# Reading a nanobody interface, side chain by side chain

The target is a DUF1436 domain-containing protein from Gammaproteobacteria.

Target sequence: MTFNKDQDYWTRCYCTNEFLLIETQSGLGMVAADNLFPPHLLPPDIDNQSIGETILQALSDSRTLTVKECETFFDFEKGKEEYAAWVAMLMEKYGYKTKKSLFKNMKNCGIHCFNGVITISPTRHEKLEGWGREKGDGIEDVILSVDSSPTEIGAGLRLALSRCKG

Starting nanobody, numbered sequentially rather than by an antibody scheme: EVQLLESGGGEVQPGGSLRLSCAASGFSVGYHEMSWYRQAPGKQREWVSHINFTDRTVYAESVKGRFTISRDNAKNTLYLQMSSLRAEDTAVYYCARLYPIRKVLDGVWGQGTLVTVKP

Backbone model:
């Protein structure tokens, strides 16, 4: 995997007792899931090397968009349709009967690569379908080199997931 | 609870200026990605501008050079300074706190503030 210096690369992990989902995020200054790259759906107890390899692949797929591309990429109505489809897919595949059961214990970590540094950011579950961070929340990022082994990167995600709150 | 309240809308002549404010409570604007959207009558809500947690700003082409997004962390307030207003800028303007969830922004939205640019 080759990462350009001074370019941002983004992924995000969602984790429940049933799955570990890793997705590529793209944008310009702000990012969201990139529909060009289907999410990676992994068993929740998969090995750290597999997690790390998946993170690196998803990061490498991350795109920096033009302003024109952002105008369609961040379209409100298109985004609502894609989100509904994503929720429906997870509920069907993993047997969740309600959105509440899907989201209630879901953990969310952002993953950023910039200038050879991978930062995995745990979050606090603030409302059913929403996560965030705040100053003074006591949540520490996990910082790794992009040259870390896939096993180390996977262990880094496990550590970050253990730091999630809410 | 997490809330956003927009203010500062009103009527203005073409070429005029307005500053919109978005007062936040229940969270710190400086630690979140914040955005402005607008919705003209009969149209879909469209993206106007955003500011990320490192103060990087991005603008839609239709407003670039005329609008400036900013925030005052001490007042916990997001701003949109609008100048050189045109009739096409007439819309209800919404501020939003963005969560990084799929392409739908599962965020906190304000109720909006109306900007009318007279023909």
């Amino acid at each position: 995997m080759t990462f350009n210096k001074d370019q941002d690369y983004w992924t995000r992990c969602y984790c429940t007792n049933e799955f570990l989902l890793i997705e590529t995020q793209s944008g310009l200054g702000m990012v969201a899931a990139d529909n060009l790259f289907p999410p990676h759906l992994l068993p929740p107890d998969i090995d750290n090397q597999s997690i790390g390899e998946t993170i690196l692949q998803a990061l490498s797929d991350s795109r920096t968009l033009t302003v024109k591309e952002c105008e369609t990429f961040f379209d409100f109505e298109k985004g609502k349709e894609e989100y509904a489809a994503w929720v429906a897919m997870l509920m069907e595949k993993y047997g969740y009967k309600t959105k509440k059961s899907l989201f209630k214990n879901m953990k969310n970590c952002g993953i950023h690569c910039f200038n050879g540094v991978i930062t995995i950011s745990p979050t606090r579950h603030e409302k059913l379908e929403g996560w965030g961070r705040e100053k003074g929340d006591g949540i520490e990022d996990v910082i790794l080199s992009v040259d870390s082994s896939p096993t180390e990167i996977g262990a880094g995600l496990r550590l970050a997931l253990s730091r999630c709150k809410g | 609870e997490v809330q956003l309240l927009e203010s500062g809308g009103g009527e203005v002549q073409p070429g005029g200026s307005l500053r919109l404010s978005c007062a936040a409570s229940g969270f710190s604007v400086g630690y979140h990605e914040m955005s402005w959207y607008r919705q003209a009558p009969g149209k879909q809500r469209e993206w106007v501008s955003h500011i990320n947690f490192t103060d990087r700003t991005v603008y839609a082409e239709s407003v670039k050079g005329r609008f400036t997004i900013s925030r005052d962390n001490a007042k916990n307030t997001l701003y949109l300074q609008m100048s050189s207003l045109r009739a096409e800028d007439t819309a209800v303007y919404y501020c939003a706190r963005l969560y990084p969830i799929r392409k739908v922004l599962d965020g906190v939205w304000g109720q909006g503030t109306l900007v009318t640019v007279k023909p």

Every structure and binding effect described here is computed, not measured.

## 1. Y31R/V58Y in CDR1 and CDR2

The starting nanobody is our first template, the best design so far. Its Tyr31 rests against target Lys135, and its Val58 against target Leu28. If we introduce Y31R/V58Y, does predicted binding go down?

Yes, it drops, and the template stays. The variant has no reliable modelled pose, so the loss cannot be traced to either change.

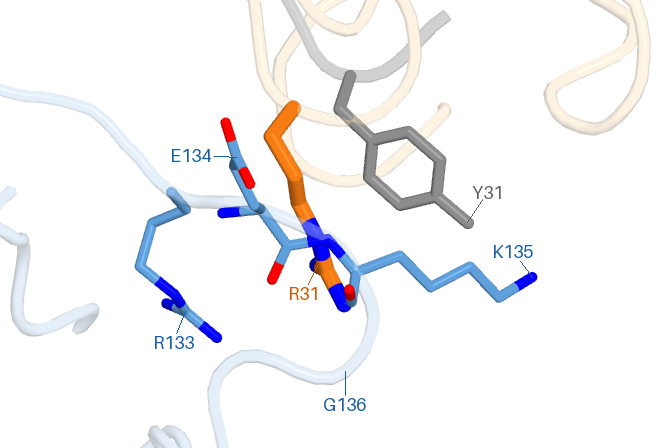
Y31R beside target Arg133, Glu134, Lys135 and Gly136, with the old side chain gray, the new one orange and target residues blue. Each close-up shows one of several predicted models, with close polar atoms joined by dashes; some don't hold up in repeat predictions, and the text doesn't count them.

## 2. P100G/R102G in CDR3

Binder Pro100 touches target Arg12, while binder Arg102 forms a salt bridge with the target's Glu23, hydrogen-bonds to Asn35 and lies against Ala33, Tyr83 and Trp86. Is the predicted effect of P100G/R102G enhancing, neutral or detrimental?

Neutral, and neither change is kept. Arginine's contacts disappear, but the Gly100 backbone bonds to target Arg12, and binder Lys103 moves against target Tyr83 and Trp86, which may compensate.

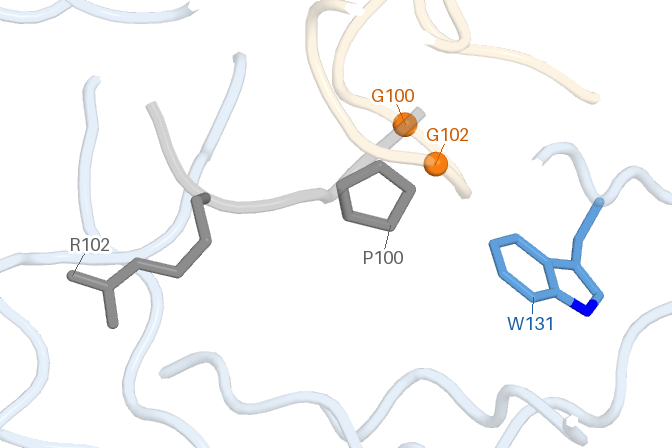
P100G/R102G near target Trp131, with the old binder laid onto the new pose.

## 3. T54L in CDR2

Binder Thr54 has no stable contact with the target. Following T54L, how does the variant compare with the template?

It is predicted to bind better and becomes the template. Leu54 and its neighbor Phe53 both settle against target Trp10, although binder Leu98 leaves target Met30. A larger, nonpolar side chain probably covers the indole ring better than threonine can.

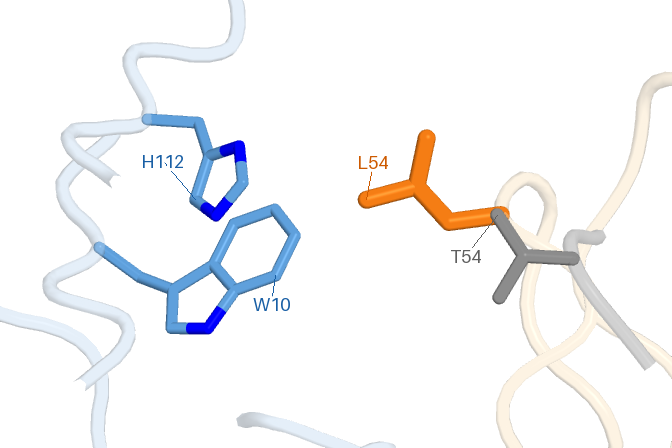
T54L with target Trp10 and His112.

## 4. G30D in CDR1

Binder Gly30 also makes no lasting contact. Does G30D lower predicted binding?

No, it holds steady, so glycine stays. Asp30 forms a salt bridge with target Lys135, while other contacts come and go. The new charge pair may only just repay the cost of shedding water.

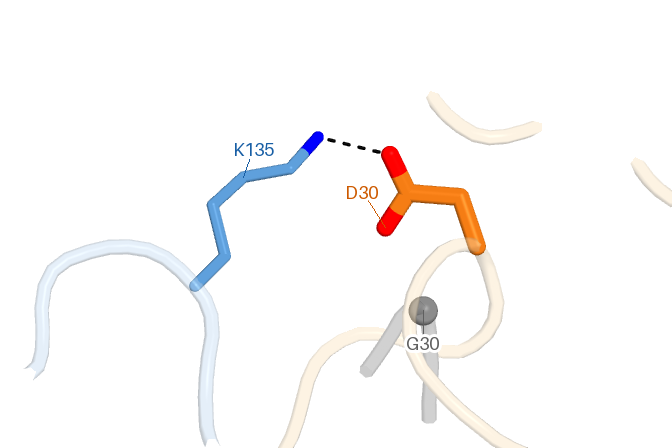
G30D with target Lys135.

## 5. P100F in CDR3

In the current template, Pro100 touches the target's Arg12 and Trp131 and makes a backbone hydrogen bond to Asn108. Should we expect P100F to enhance affinity, leave it alone or harm it?

Predicted affinity improves, and the change is carried forward. Phe100 lies against target Met30, Phe74 and Phe76, and binder Tyr99 gains a bond to the backbone of target Trp131. An aromatic ring suits this hydrophobic patch, apparently enough to outweigh losses such as binder Arg97's salt bridge to target Glu126.

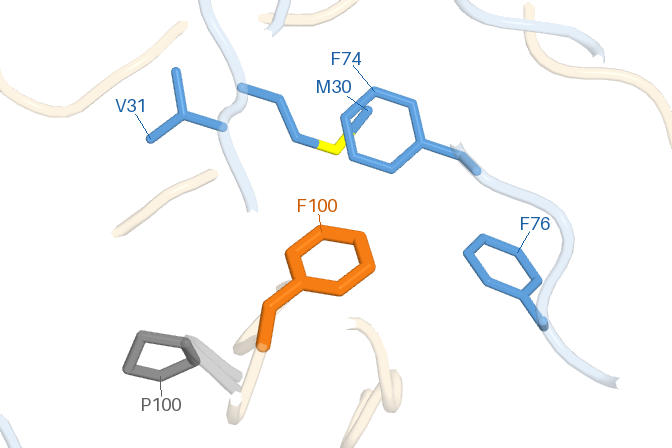
P100F with target Met30, Val31, Phe74 and Phe76, the old binder overlaid on the new pose.

## 6. F100W/R102W in CDR3

Binder Phe100 now occupies that patch, and binder Arg102 pairs with target Glu23 and bonds backbone to backbone with target Ala33. How does F100W/R102W compare with the template?

It is predicted to bind far worse and is set aside. Trp100 touches target Met30, Val31, Ala32 and Phe74 but misses Phe76. Trp102 hydrogen-bonds to target Glu23, without the salt bridge or backbone bond. Two bulky rings may strain the fit, though their effects cannot be separated.

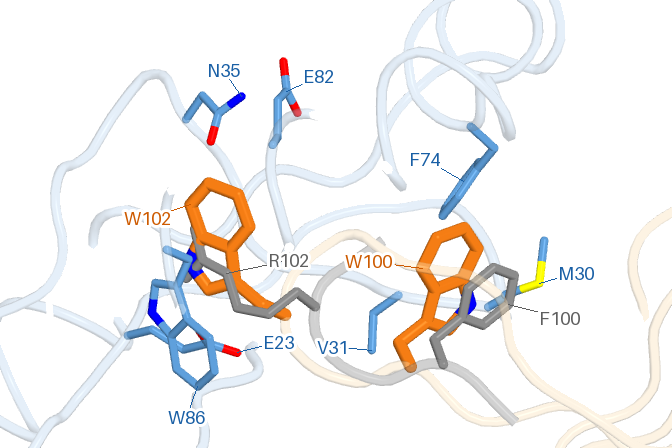
F100W/R102W among target Glu23, Met30, Val31, Asn35, Phe74, Glu82 and Trp86.

## 7. S28R in CDR1

Binder Ser28 hydrogen-bonds to target Glu134 through both backbone and side chain. Does predicted binding fall with S28R?

Yes, sharply, so serine stays. Despite its opposite charge, Arg28 only grazes target Glu134, and binder Leu54 loses target Trp10. The geometry of a short hydrogen-bonding side chain seems to matter more here than charge.

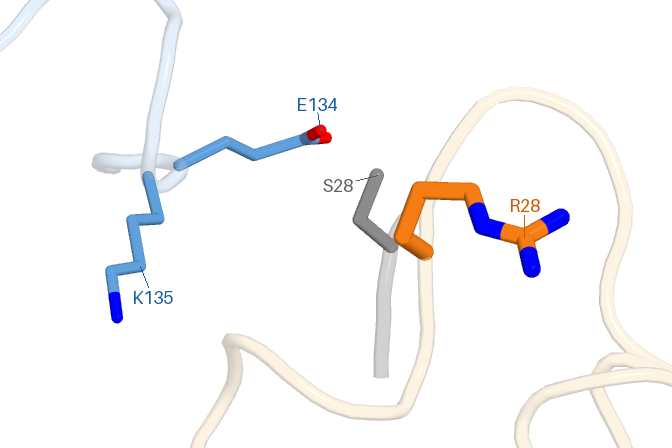
S28R with target Glu134 and Lys135.

## 8. Y31F in CDR1

Binder Tyr31 lies along target Glu134 and Lys135. Is Y31F, which removes only a hydroxyl, enhancing, neutral or detrimental?

Strongly detrimental in the prediction, and the template is unchanged. Phe31 keeps both neighbors, and the only contact lost is between binder Phe100 and target Phe76. The ring's polar group may matter, but the contacts do not explain so large a drop.

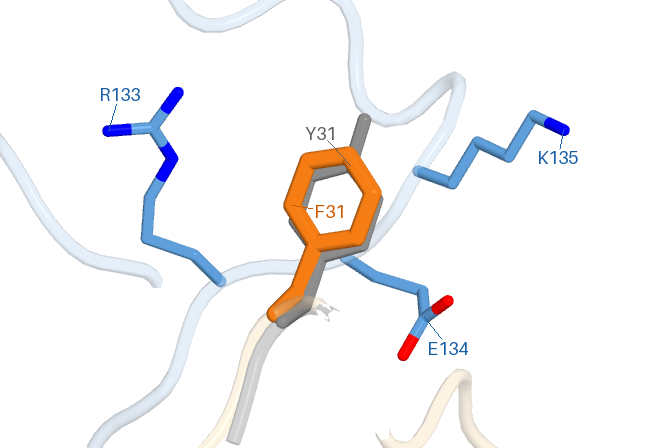
Y31F with target Arg133, Glu134 and Lys135.

## 9. V58A/R102W in CDR2 and CDR3

Binder Val58 touches target Leu28, and binder Arg102 holds its salt bridge to target Glu23. Where does V58A/R102W stand against the template?

Its computed binding is far weaker, and it is dropped. Ala58 still reaches target Leu28, while Trp102 again gives up the salt bridge and backbone bond. Two poor variants now share R102W, which casts suspicion on it, but neither tests it alone.

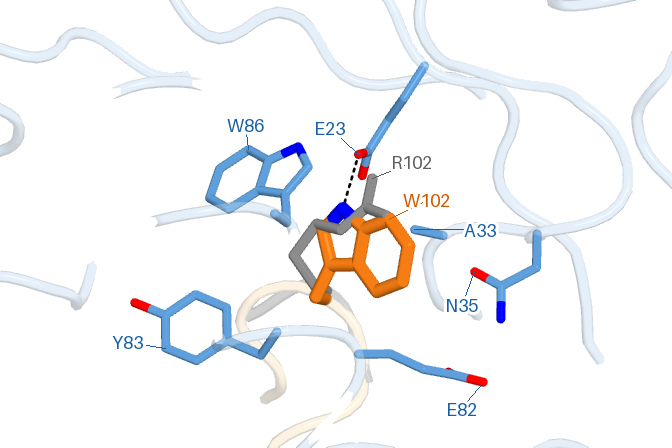
R102W with target Glu23, Ala33, Asn35, Glu82, Tyr83 and Trp86.

## 10. K103N/V104P in CDR3

Binder Lys103 leans on target Phe73 and bonds to its backbone, while binder Val104 contacts target Lys80 and Tyr83. Does K103N/V104P reduce predicted binding?

Yes, by a wide margin, so neither change stays. The pose shifts, placing Asn103 against target Tyr83 and Pro104 against target Phe76 and Gly79, and CDR2 loses contacts too. Proline's constrained backbone could be reshaping the loop, although losing lysine may also contribute.

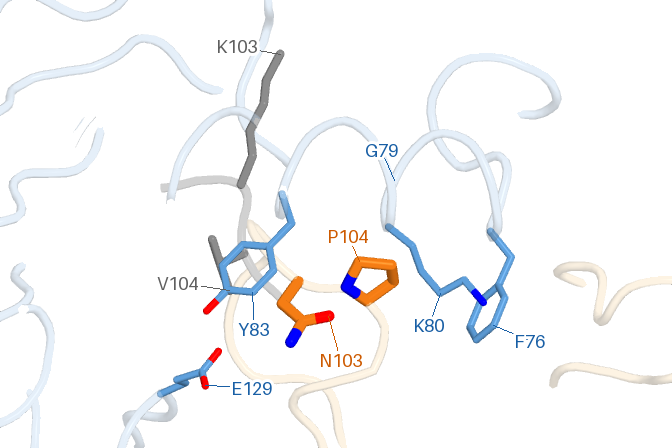
K103N/V104P with target Phe76, Gly79, Lys80, Tyr83 and Glu129, the old binder superimposed on the new pose.

## 11. Y31E/N52T in CDR1 and CDR2

Binder Tyr31 sits against target Glu134 and Lys135, and binder Asn52 hydrogen-bonds to the backbone of target Gly29. Is Y31E/N52T expected to be helpful, neutral or harmful?

Very harmful to predicted binding, and the template stands. No dependable pose emerges, so any explanation is tentative: Glu31 might repel target Glu134, and Thr52 might be too short for the backbone bond.

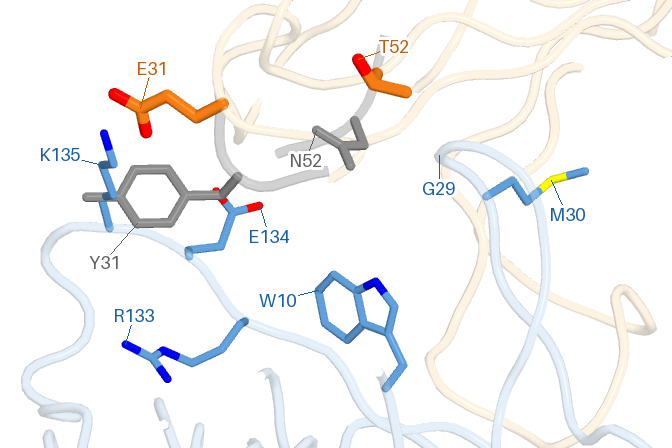
Y31E/N52T with target Trp10, Gly29, Met30, Arg133, Glu134 and Lys135.

## 12. D55G/G107A in CDR2 and CDR3

Neither Asp55 nor Gly107 of the binder consistently touches the target. After D55G/G107A, how does binding compare?

It is predicted to be better, and both changes enter the template. The new residues make no stable contacts either, so the interface offers no explanation. Glycine might ease a turn in CDR2, or alanine might steady CDR3, but neither can be credited alone.

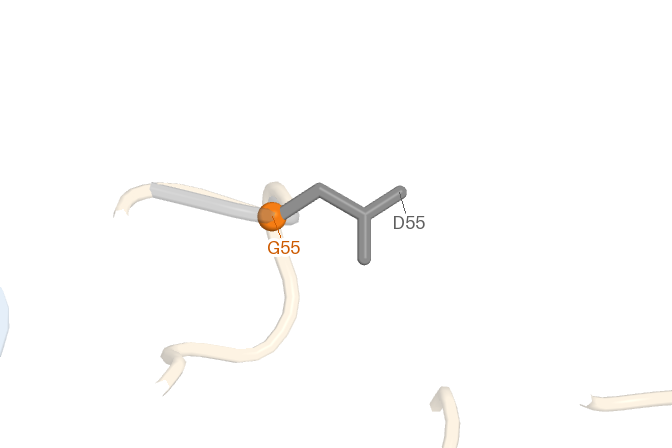
D55G, with no target residue close enough to draw.

## 13. Y59H in CDR2

Binder Tyr59 just brushes target Val67. If we make Y59H, does predicted binding go down?

No, it stays about level, and tyrosine is retained. His59 makes the same glancing contact, suggesting that this position contributes little with either ring.

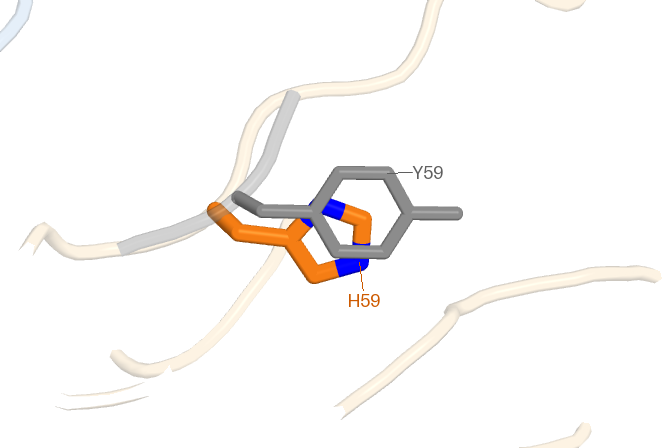
Y59H, with no target residue near enough to show.

## 14. N52R/K103S in CDR2 and CDR3

Binder Asn52 and Lys103 bond to the target backbone at Gly29 and Phe73, respectively. Is N52R/K103S enhancing, neutral or detrimental?

Severely detrimental to computed affinity, so it is not kept. Arg52 finds a salt bridge with target Asp8 and touches target Trp10, which binder Leu54 loses. Ser103 bonds to the backbone of target Gly79. The new contacts appear to be poor substitutes for those they displace.

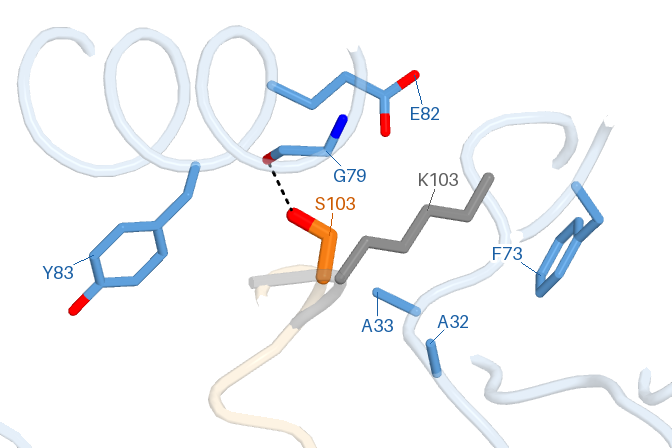
K103S with target Ala32, Ala33, Phe73, Gly79, Glu82 and Tyr83.

## 15. H32A in CDR1

Binder His32 hydrogen-bonds to target Glu134. Following H32A, how does the variant fare against the template?

It is predicted to bind much worse, so histidine stays. Ala32 has no lasting contact, and a new salt bridge from binder Lys103 to target Glu82 does not make up the difference. As with binder Ser28, the bond to target Glu134 looks important.

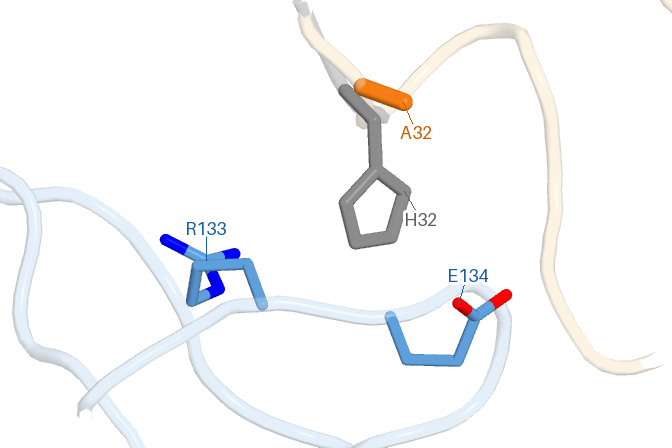
H32A with target Arg133 and Glu134.

## 16. H50E in CDR2

Binder His50 rests on target Met30. Does H50E weaken predicted binding?

Yes, greatly, and the change is discarded. Glu50 contacts target Gly29 and Met30 and bonds to the latter's backbone, but binder Asn52 loses its hold on target Gly29. That loss, perhaps with the cost of burying a charge, probably outweighs the new bond.

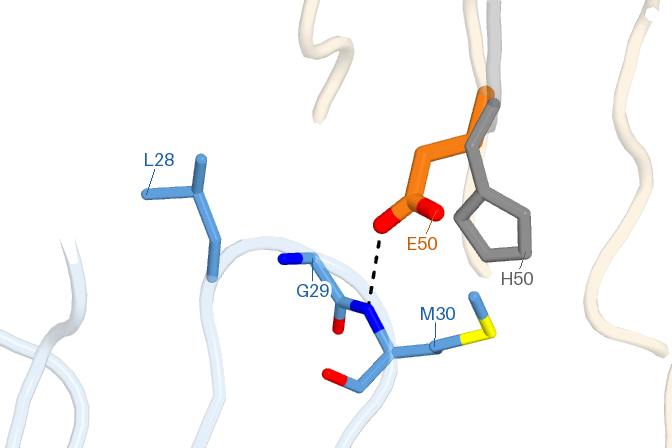
H50E with target Leu28, Gly29 and Met30.

## 17. Y31W in CDR1

Binder Tyr31 now spans target Arg133, Glu134 and Lys135. Is the modelled effect of Y31W enhancing, neutral or detrimental?

Neutral, so the template keeps tyrosine. Trp31 covers the same three residues. Unlike phenylalanine, tyrosine and tryptophan both combine a ring with a hydrogen-bond donor, which might explain the pattern, although no such bond to the target is seen.

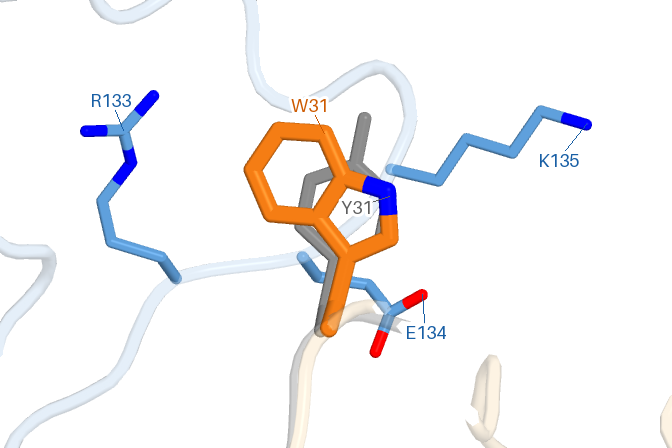
Y31W with target Arg133, Glu134 and Lys135.

## What this target wants from a binder

The best design is variant 12, which carries T54L/D55G/P100F/G107A. It has a confidently modelled interface and is predicted to bind far better than the starting nanobody.

Final sequence: EVQLLESGGGEVQPGGSLRLSCAASGFSVGYHEMSWYRQAPGKQREWVSHINFLGRTVYAESVKGRFTISRDNAKNTLYLQMSSLRAEDTAVYYCARLYFIRKVLDAVWGQGTLVTVKP

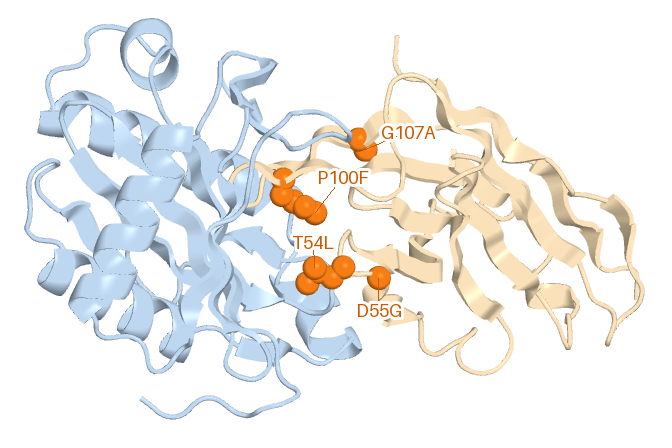
The final complex, with the target pale blue, the binder pale orange and side chains that differ from the start as orange spheres.

The predictions favor hydrophobic cover at two sites: binder Leu54, alongside Phe53, on target Trp10, and binder Phe100 on target Met30, Phe74 and Phe76. They also favor binder Gly55 and Ala107 as a pair, without direct contacts.

Around these, they favor precise polar contacts. Binder Ser28 and His32 bond to target Glu134, with tyrosine or tryptophan at binder position 31, while binder His50 and Asn52 fit the target loop at Gly29 and Met30. In CDR3, Arg102 pairs with target Glu23, and Lys103 and Val104 meet target Phe73, Lys80 and Tyr83. Evidence for binder positions 52 and 102 to 104 comes only from paired changes, and glycine at 102 is tolerated alongside P100G in the starting design.

The predictions disfavor arginine at binder position 28, phenylalanine at 31, alanine at 32 and glutamate at 50, as well as the combinations that put a charge at 31, replace Asn52 or Lys103, or place tryptophan at 102. No variant that adds a salt bridge improves predicted binding, so the better prospect is to cover nonpolar patches while preserving the hydrogen bonds to target Glu134 and Gly29.